The surface covered by this antibody Fv lay mostly on the loops of a 2Fe-2S ferredoxin-type domain-containing protein from Bacillales. At its centre ran a loop rich in cysteine, threonine and arginine, flanked by a helix bearing an exposed leucine and by a largely acidic helical stretch. All structures and binding outcomes described here were predicted from modelled complexes, and none was measured.

Target sequence: MIELKGRMKTAEVESESGLSILDHALKHDIDWGFSCTRGTCARCRCLIESGMEYLEDVTDEEWDRLEQHELDEGYRLGCQAMVKSSAGHIVAVNKPYF

Starting binder: VH: EVQLVESGGGLVQPGRSLRLSCTASGFTLKGSLDDWVRQAPGKGLEWVAEIRPGKKSIHTEYAESVKGRFTISRDDSKSIVYLQMNSLRTEDTALYYCTRFEFDDDTWDDDNDITVWGKGTTVTVSS VL: DIQMTQSPSSVSASVGDRVTITCRASQSIVYLLNWYQQKPGKAPKLLIYKASNLESGVPSRFSGSGSGTDFTLTISSLQPEDFASYFCQQSKFKGLTFGGGTKVEME

Numbering is sequential along each chain and follows no antibody scheme. Binder residues are marked heavy-chain or light-chain, and unmarked residues belong to the target. Each mutant was made from, and compared with, the best design so far, called the parent sequence.

The first mutant carried heavy-chain E50R+D109N. Heavy-chain Glu50, in CDR-H2, had formed a salt bridge with Arg38, while heavy-chain Asp109, in CDR-H3, had paired with Arg7 and hydrogen-bonded through its backbone to Arg43. The swaps were predicted to leave a far weaker binder. No reliable pose emerged. An arginine facing Arg38 could have turned attraction into repulsion, although neither swap could be blamed separately.

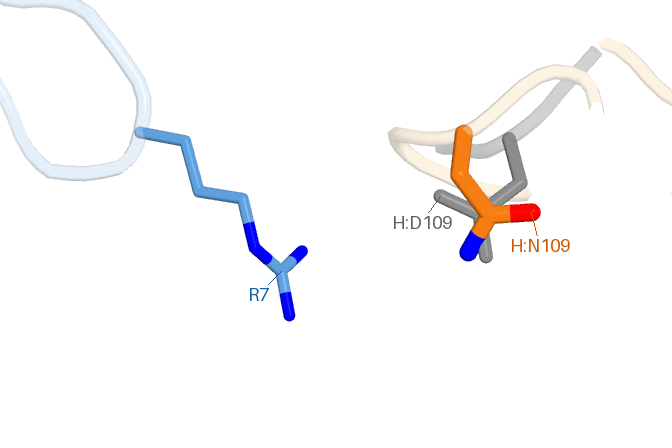
Heavy-chain D109N is shown beside Arg7, with the old side chain gray, the new one orange and the target blue. In every panel, a dashed line is a polar contact in that particular model; some don't hold up in repeat predictions, and the text doesn't count them.

Light-chain L96Y enlarged a CDR-L3 leucine that had only grazed Arg38. Against the parent sequence, the mutant roughly tied on predicted affinity and was not kept. The tyrosine lay against Arg38, while heavy-chain Asp109 lost its salt bridge with Arg7. Aromatic rings often suit the flat guanidinium group of arginine, but here the contact brought no evident net benefit.

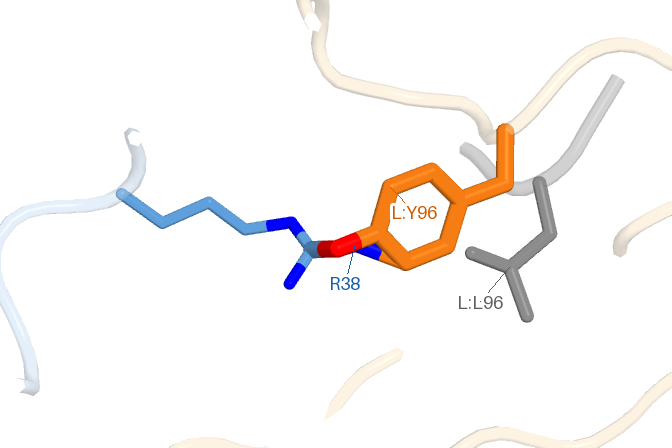
Light-chain L96Y is shown with the target's Arg38.

Heavy-chain D109W put an indole ring in place of the aspartate that had engaged Arg7 and Arg43. Its computed affinity came out far behind that of the parent sequence, and the binder could not be placed with confidence. Since the Arg7 salt bridge had just been lost without apparent cost, the likelier trouble was tryptophan's bulk or its effect on the shape of CDR-H3.

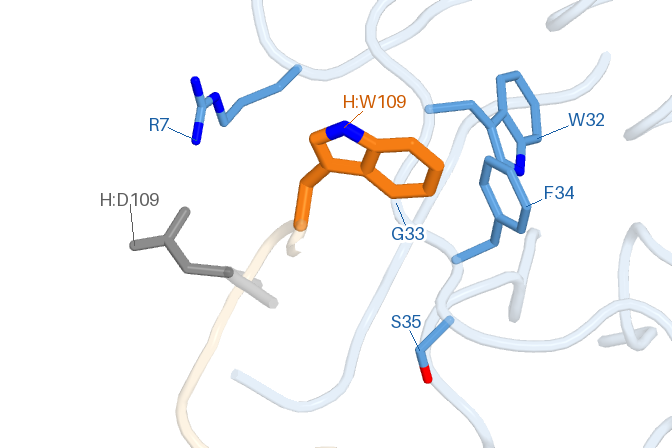
Heavy-chain D109W is shown with the target's Arg7, Trp32, Gly33, Phe34 and Ser35.

Heavy-chain F103N replaced a CDR-H3 phenylalanine that had rested on Ser35, Thr40 and Cys41 in the central loop. This swap was expected to weaken binding greatly. The model gave no trustworthy arrangement of the complex. A small polar amide presumably could not cover the loop as the broad ring had.

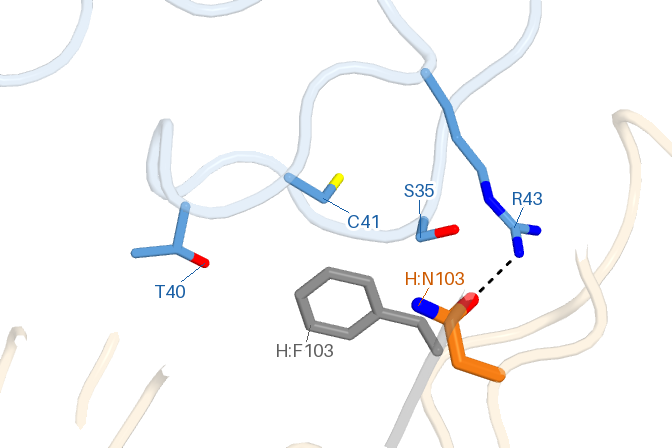
Heavy-chain F103N is shown with the target's Ser35, Thr40, Cys41 and Arg43.

Heavy-chain D35R+W108S altered a CDR-H1 aspartate at the fringe of Arg38 and a CDR-H3 tryptophan lying against Arg7 and Pro96. The mutant lost heavily to the parent sequence on predicted affinity. Its pose was too uncertain to reveal new contacts. Positive charge near Arg38, the loss of the indole surface, or both could have been responsible.

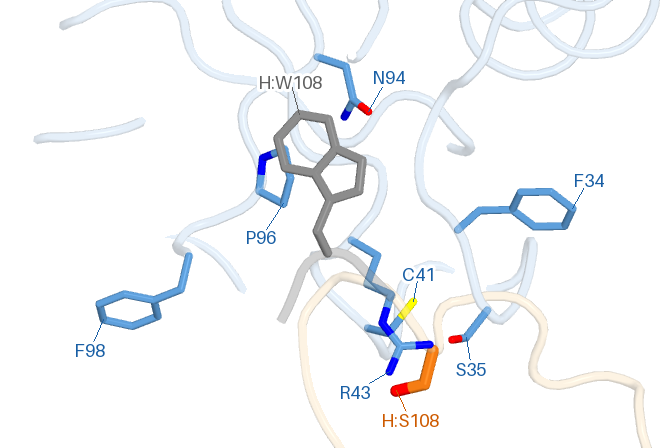
Heavy-chain W108S, with the mutant laid onto the earlier design's pose, is shown among target residues including Arg43, Asn94, Pro96 and Phe98.

Heavy-chain K55Q neutralized a CDR-H2 lysine that had paired with Glu67, leaned on the like-charged Arg65 and bonded through its backbone to Asp64. Modelled affinity came out about even, and the parent sequence stood. Glutamine only brushed these residues, and the bridge from heavy-chain Asp109 to Arg7 disappeared. Relief of the repulsion from Arg65 may have offset the lost attraction to Glu67.

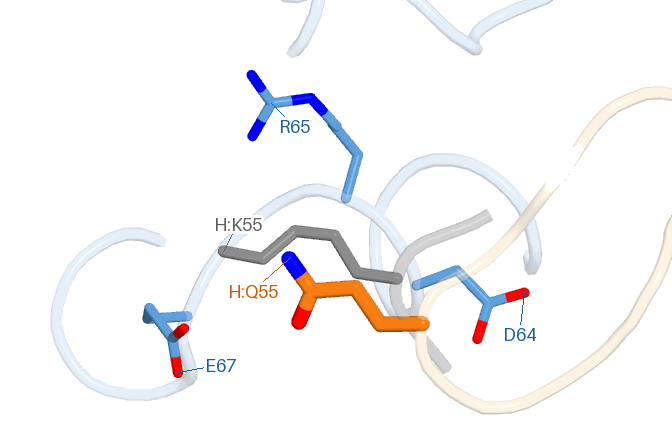
Heavy-chain K55Q is shown with the target's Asp64, Arg65 and Glu67.

Heavy-chain F103L exchanged the ring over Ser35, Thr40 and Cys41 for a branched aliphatic side chain. The swap left a far weaker binder in the prediction, with no dependable pose. Leucine had fared like asparagine, suggesting that hydrophobicity alone was insufficient and that this site called for the size or flatness of an aromatic ring.

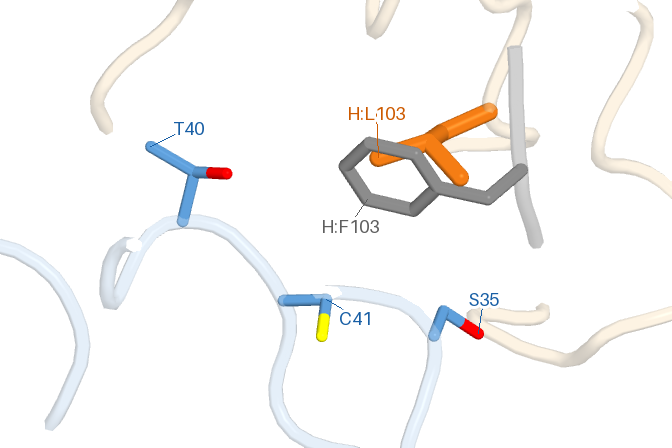
Heavy-chain F103L is shown with the target's Ser35, Thr40 and Cys41.

Light-chain V30I added one carbon to a CDR-L1 valine that had touched Leu26. Against the parent sequence, this mutant won on predicted affinity and was carried forward. Isoleucine kept Leu26 and reached Asp23 and Lys27, probably covering that face of the helix more fully. Elsewhere, heavy-chain Trp108 gained contact with Gly33, and heavy-chain Asp109 gave up its bridge to Arg7.

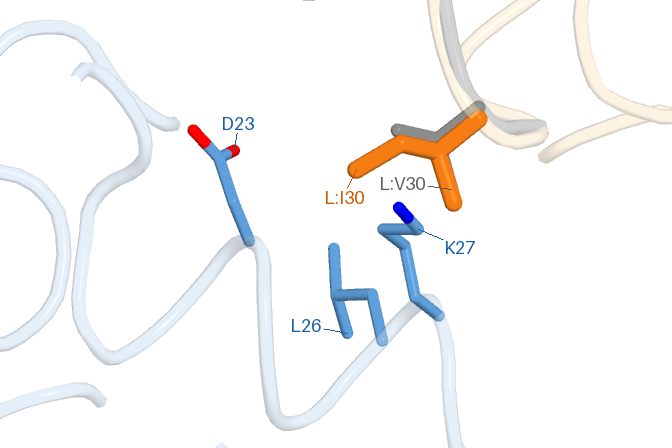
Light-chain V30I is shown with the target's Asp23, Leu26 and Lys27.

The next mutant combined heavy-chain D110Q + light-chain K50Y. The CDR-H3 aspartate had scarcely reached Arg43, and the CDR-L2 lysine had lain against Phe34. Computed affinity came out behind that of the parent sequence. Glutamine hydrogen-bonded to the backbone of Phe34, while tyrosine kept the Phe34 contact and bonded to the backbone of Ser35. Heavy-chain Glu50, however, no longer packed against Arg38. New hydrogen bonds must repay the cost of displacing water, and these may not have done so.

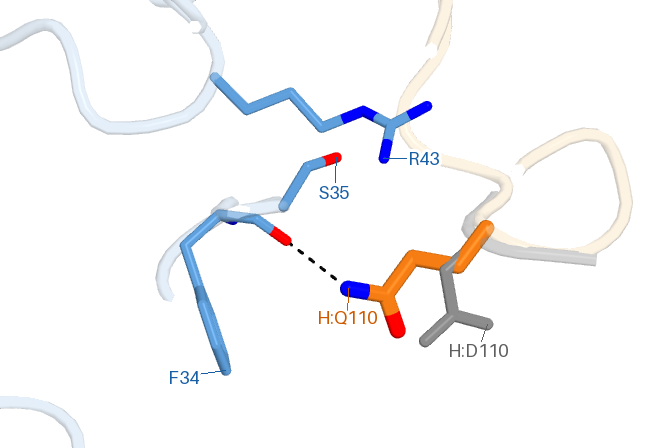
Heavy-chain D110Q is shown with the target's Phe34, Ser35 and Arg43.

Heavy-chain L33I+F103W changed a CDR-H1 leucine, by then touching Cys36, Arg38 and Thr40, and the phenylalanine over Ser35, Thr40 and Cys41. Together the swaps were predicted to make a stronger binder, and both entered the parent sequence. Tryptophan covered the same residues as phenylalanine, while isoleucine kept Cys36 and Arg38. Heavy-chain Pro53 now met Thr40 and heavy-chain Lys55 bonded to the backbone of Arg65, although CDR-H2 lost some contact with Arg38. A benefit from the larger ring would fit the asparagine and leucine results, but neither swap was tested alone.

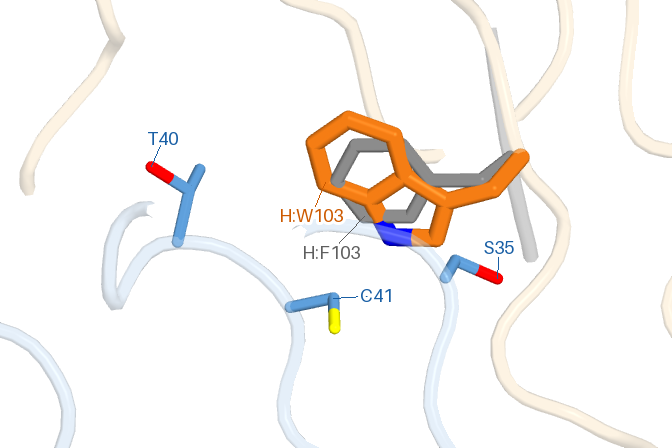
Heavy-chain F103W is shown with the target's Ser35, Thr40 and Cys41.

Heavy-chain K55G removed the side chain of the lysine that had paired with Glu67 and hydrogen-bonded with Asp64 and Arg65. The mutant lost to the parent sequence by a wide margin on modelled affinity. Glycine made only glancing contact with Ala42, Arg65 and Tyr97, and heavy-chain Ile33 and heavy-chain Pro53 parted from Arg38 and Thr40, respectively. Glutamine had been tolerated in an earlier parent, so a loosened CDR-H2 loop seemed a better explanation than lost charge alone.

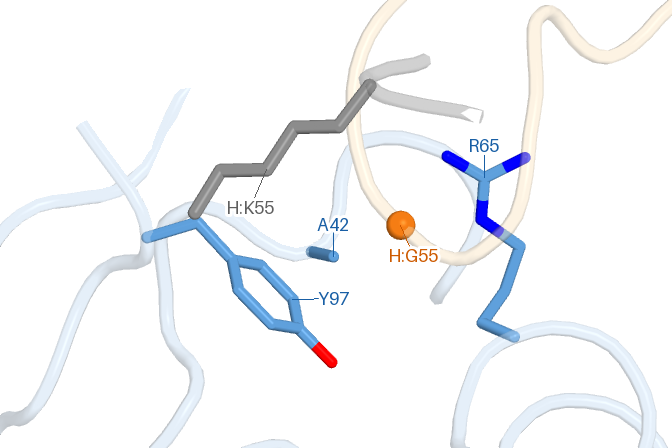
Heavy-chain K55G, with the old binder laid onto the new pose, is shown with the target's Ala42, Arg65 and Tyr97.

Light-chain K92L replaced a CDR-L3 lysine that had formed a salt bridge with Asp23 and a backbone hydrogen bond to Thr37. Predicted affinity came out about level, and the lysine stayed. Leucine preserved the backbone bond and lost the ion pair. That pair probably contributed little, as is common where water competes for both charges.

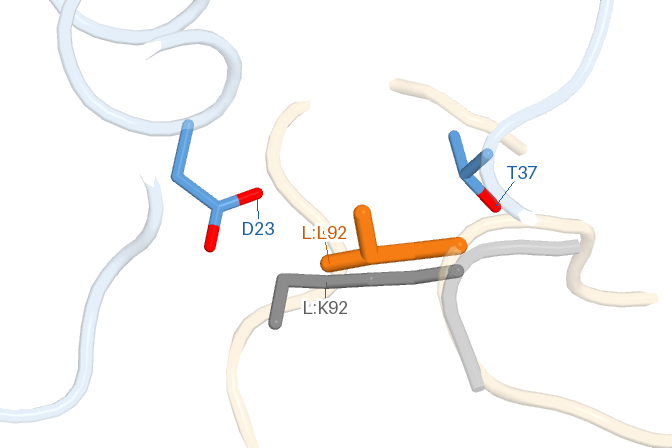
Light-chain K92L is shown with the target's Asp23 and Thr37.

Heavy-chain I33A+W108I shortened the isoleucine on Cys36 and Arg38 and replaced the tryptophan that now spanned Arg7, Gly33, Asn94, Pro96 and Phe98. The swaps were expected to leave a weaker binder. Alanine found no stable contact, and the new isoleucine retained only Arg7 and Phe98. CDR-H2 gained hydrogen bonds to Thr40 and Asp64 but lost other contacts, including the salt bridge from heavy-chain Arg52 to the target's Glu61. Reduced packing at either position, or both, was the likely cause.

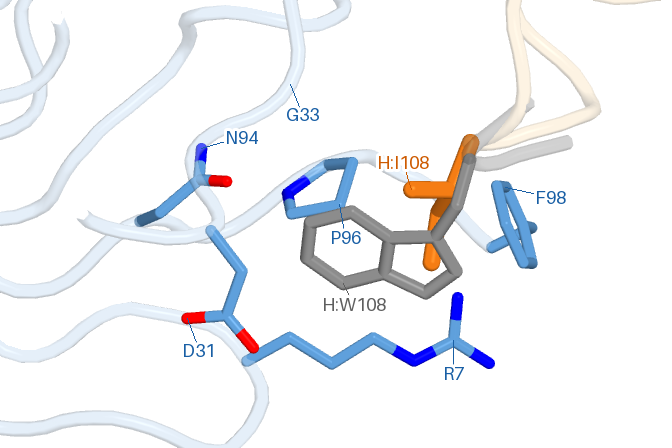
Heavy-chain W108I is shown with the target's Arg7, Asp31, Gly33, Asn94, Pro96 and Phe98.

Heavy-chain D110Q then appeared alone, at the aspartate on the edge of Arg43. It roughly tied with the parent sequence on computed affinity and was not adopted. Glutamine rested on Phe34 and bonded to its backbone, and heavy-chain Glu50 regained its packing against Arg38. This result pointed to light-chain K50Y as the liability in the earlier pair, though the parent had changed in between.

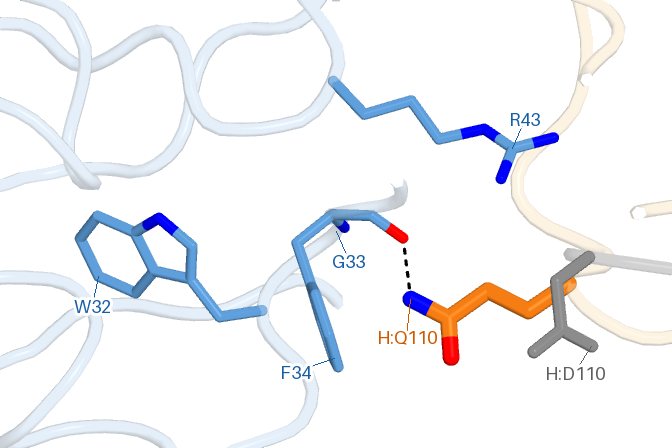
Heavy-chain D110Q is shown with the target's Trp32, Gly33, Phe34 and Arg43.

Light-chain Y31I replaced a CDR-L1 tyrosine that had leaned on Leu26. Its predicted affinity came out ahead, and the mutant became the parent sequence. Isoleucine also touched Leu26, while heavy-chain Glu50 packed against Arg38 again and light-chain Phe93 lost a backbone hydrogen bond to that arginine. A compact aliphatic group may have fitted the leucine better, but the contacts did not clearly explain the gain.

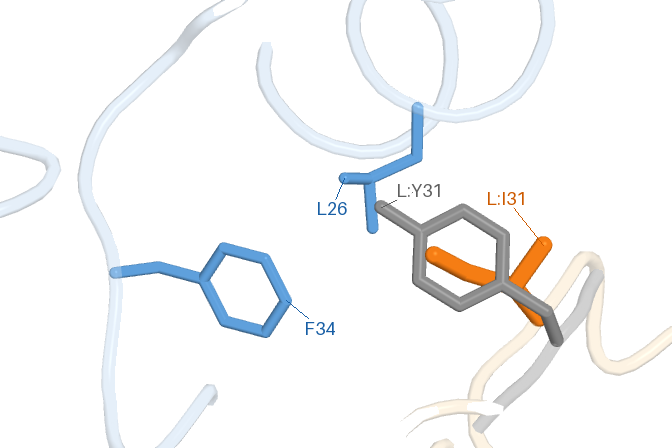
Light-chain Y31I is shown with the target's Leu26 and Phe34.

Heavy-chain S57K placed a positive charge where a CDR-H2 serine had bonded through its backbone to Asp64. The swap was predicted to leave about as good a binder and was not retained. Lysine traded that bond for a salt bridge with Asp60, and heavy-chain Lys56 settled against Trp63. The gains and the loss apparently balanced.

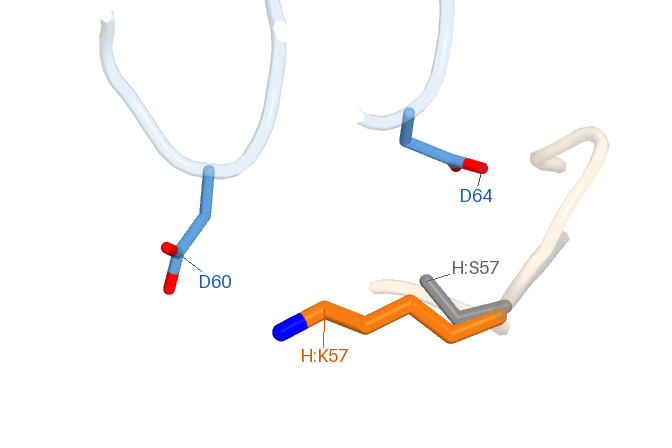
Heavy-chain S57K is shown with the target's Asp60 and Asp64.

Heavy-chain T107Q changed a CDR-H3 threonine whose backbone had hydrogen-bonded to Arg43. The mutant essentially tied on modelled affinity, leaving the parent sequence unchanged. Glutamine made the same bond, and the swap probably mattered little because the interaction belonged to the main chain.

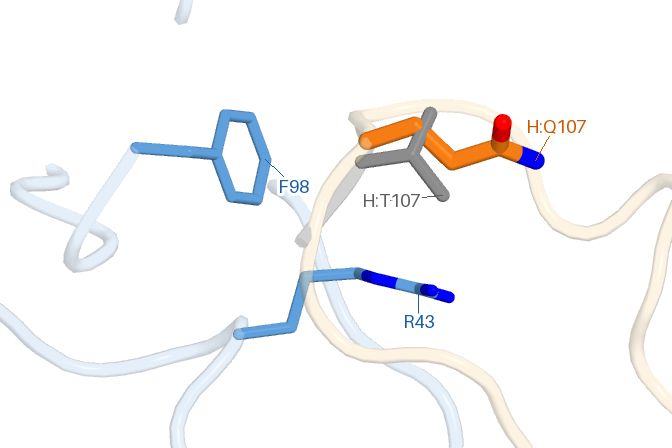
Heavy-chain T107Q is shown with the target's Arg43 and Phe98.

The best design overall carried heavy-chain L33I+F103W and light-chain V30I+Y31I. It was predicted to bind far better than the starting antibody, and its interface was modelled with confidence.

Final binder: VH: EVQLVESGGGLVQPGRSLRLSCTASGFTLKGSIDDWVRQAPGKGLEWVAEIRPGKKSIHTEYAESVKGRFTISRDDSKSIVYLQMNSLRTEDTALYYCTRFEWDDDTWDDDNDITVWGKGTTVTVSS VL: DIQMTQSPSSVSASVGDRVTITCRASQSIIILLNWYQQKPGKAPKLLIYKASNLESGVPSRFSGSGSGTDFTLTISSLQPEDFASYFCQQSKFKGLTFGGGTKVEME

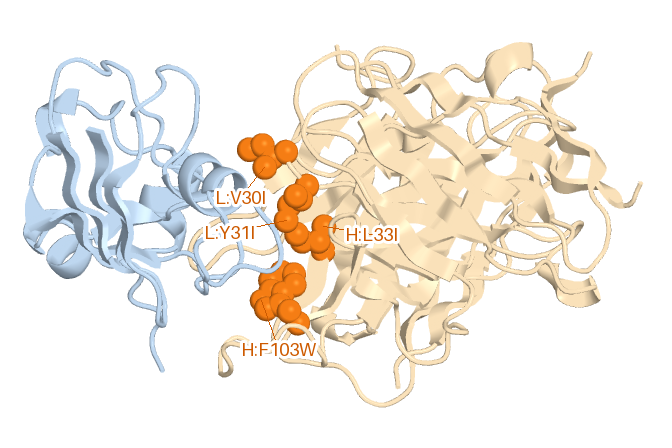
The whole final complex is shown with the target pale blue, the binder pale orange and the side chains that differ from the start as orange spheres.

Against this target, the predictions favored a large aromatic residue at heavy-chain position 103, lying over Ser35, Thr40 and Cys41, with tryptophan doing best in the company of heavy-chain Ile33. They also favored isoleucine at light-chain positions 30 and 31, against the Leu26 helix. Heavy-chain Trp108, spread across the patch around Pro96, appeared worth keeping, although it was only ever changed alongside another residue. Around this packing, the best model held salt bridges from heavy-chain Glu50 to Arg38, heavy-chain Asp105 to Arg65 and heavy-chain Asp113 to Arg43. The CDR-H3 backbone also engaged Arg43, and basic CDR-H2 residues faced the acidic stretch.

The predictions disfavored smaller, nonaromatic residues at heavy-chain position 103, glycine at heavy-chain position 55 and tryptophan at heavy-chain position 109. Paired swaps argued less firmly against adding arginine near Arg38, trimming heavy-chain positions 33 and 108, and placing tyrosine at light-chain position 50. Adding or removing a peripheral salt bridge or hydrogen bond generally made little predicted difference, and the gains all came from reshaping hydrophobic side chains already in contact with the target.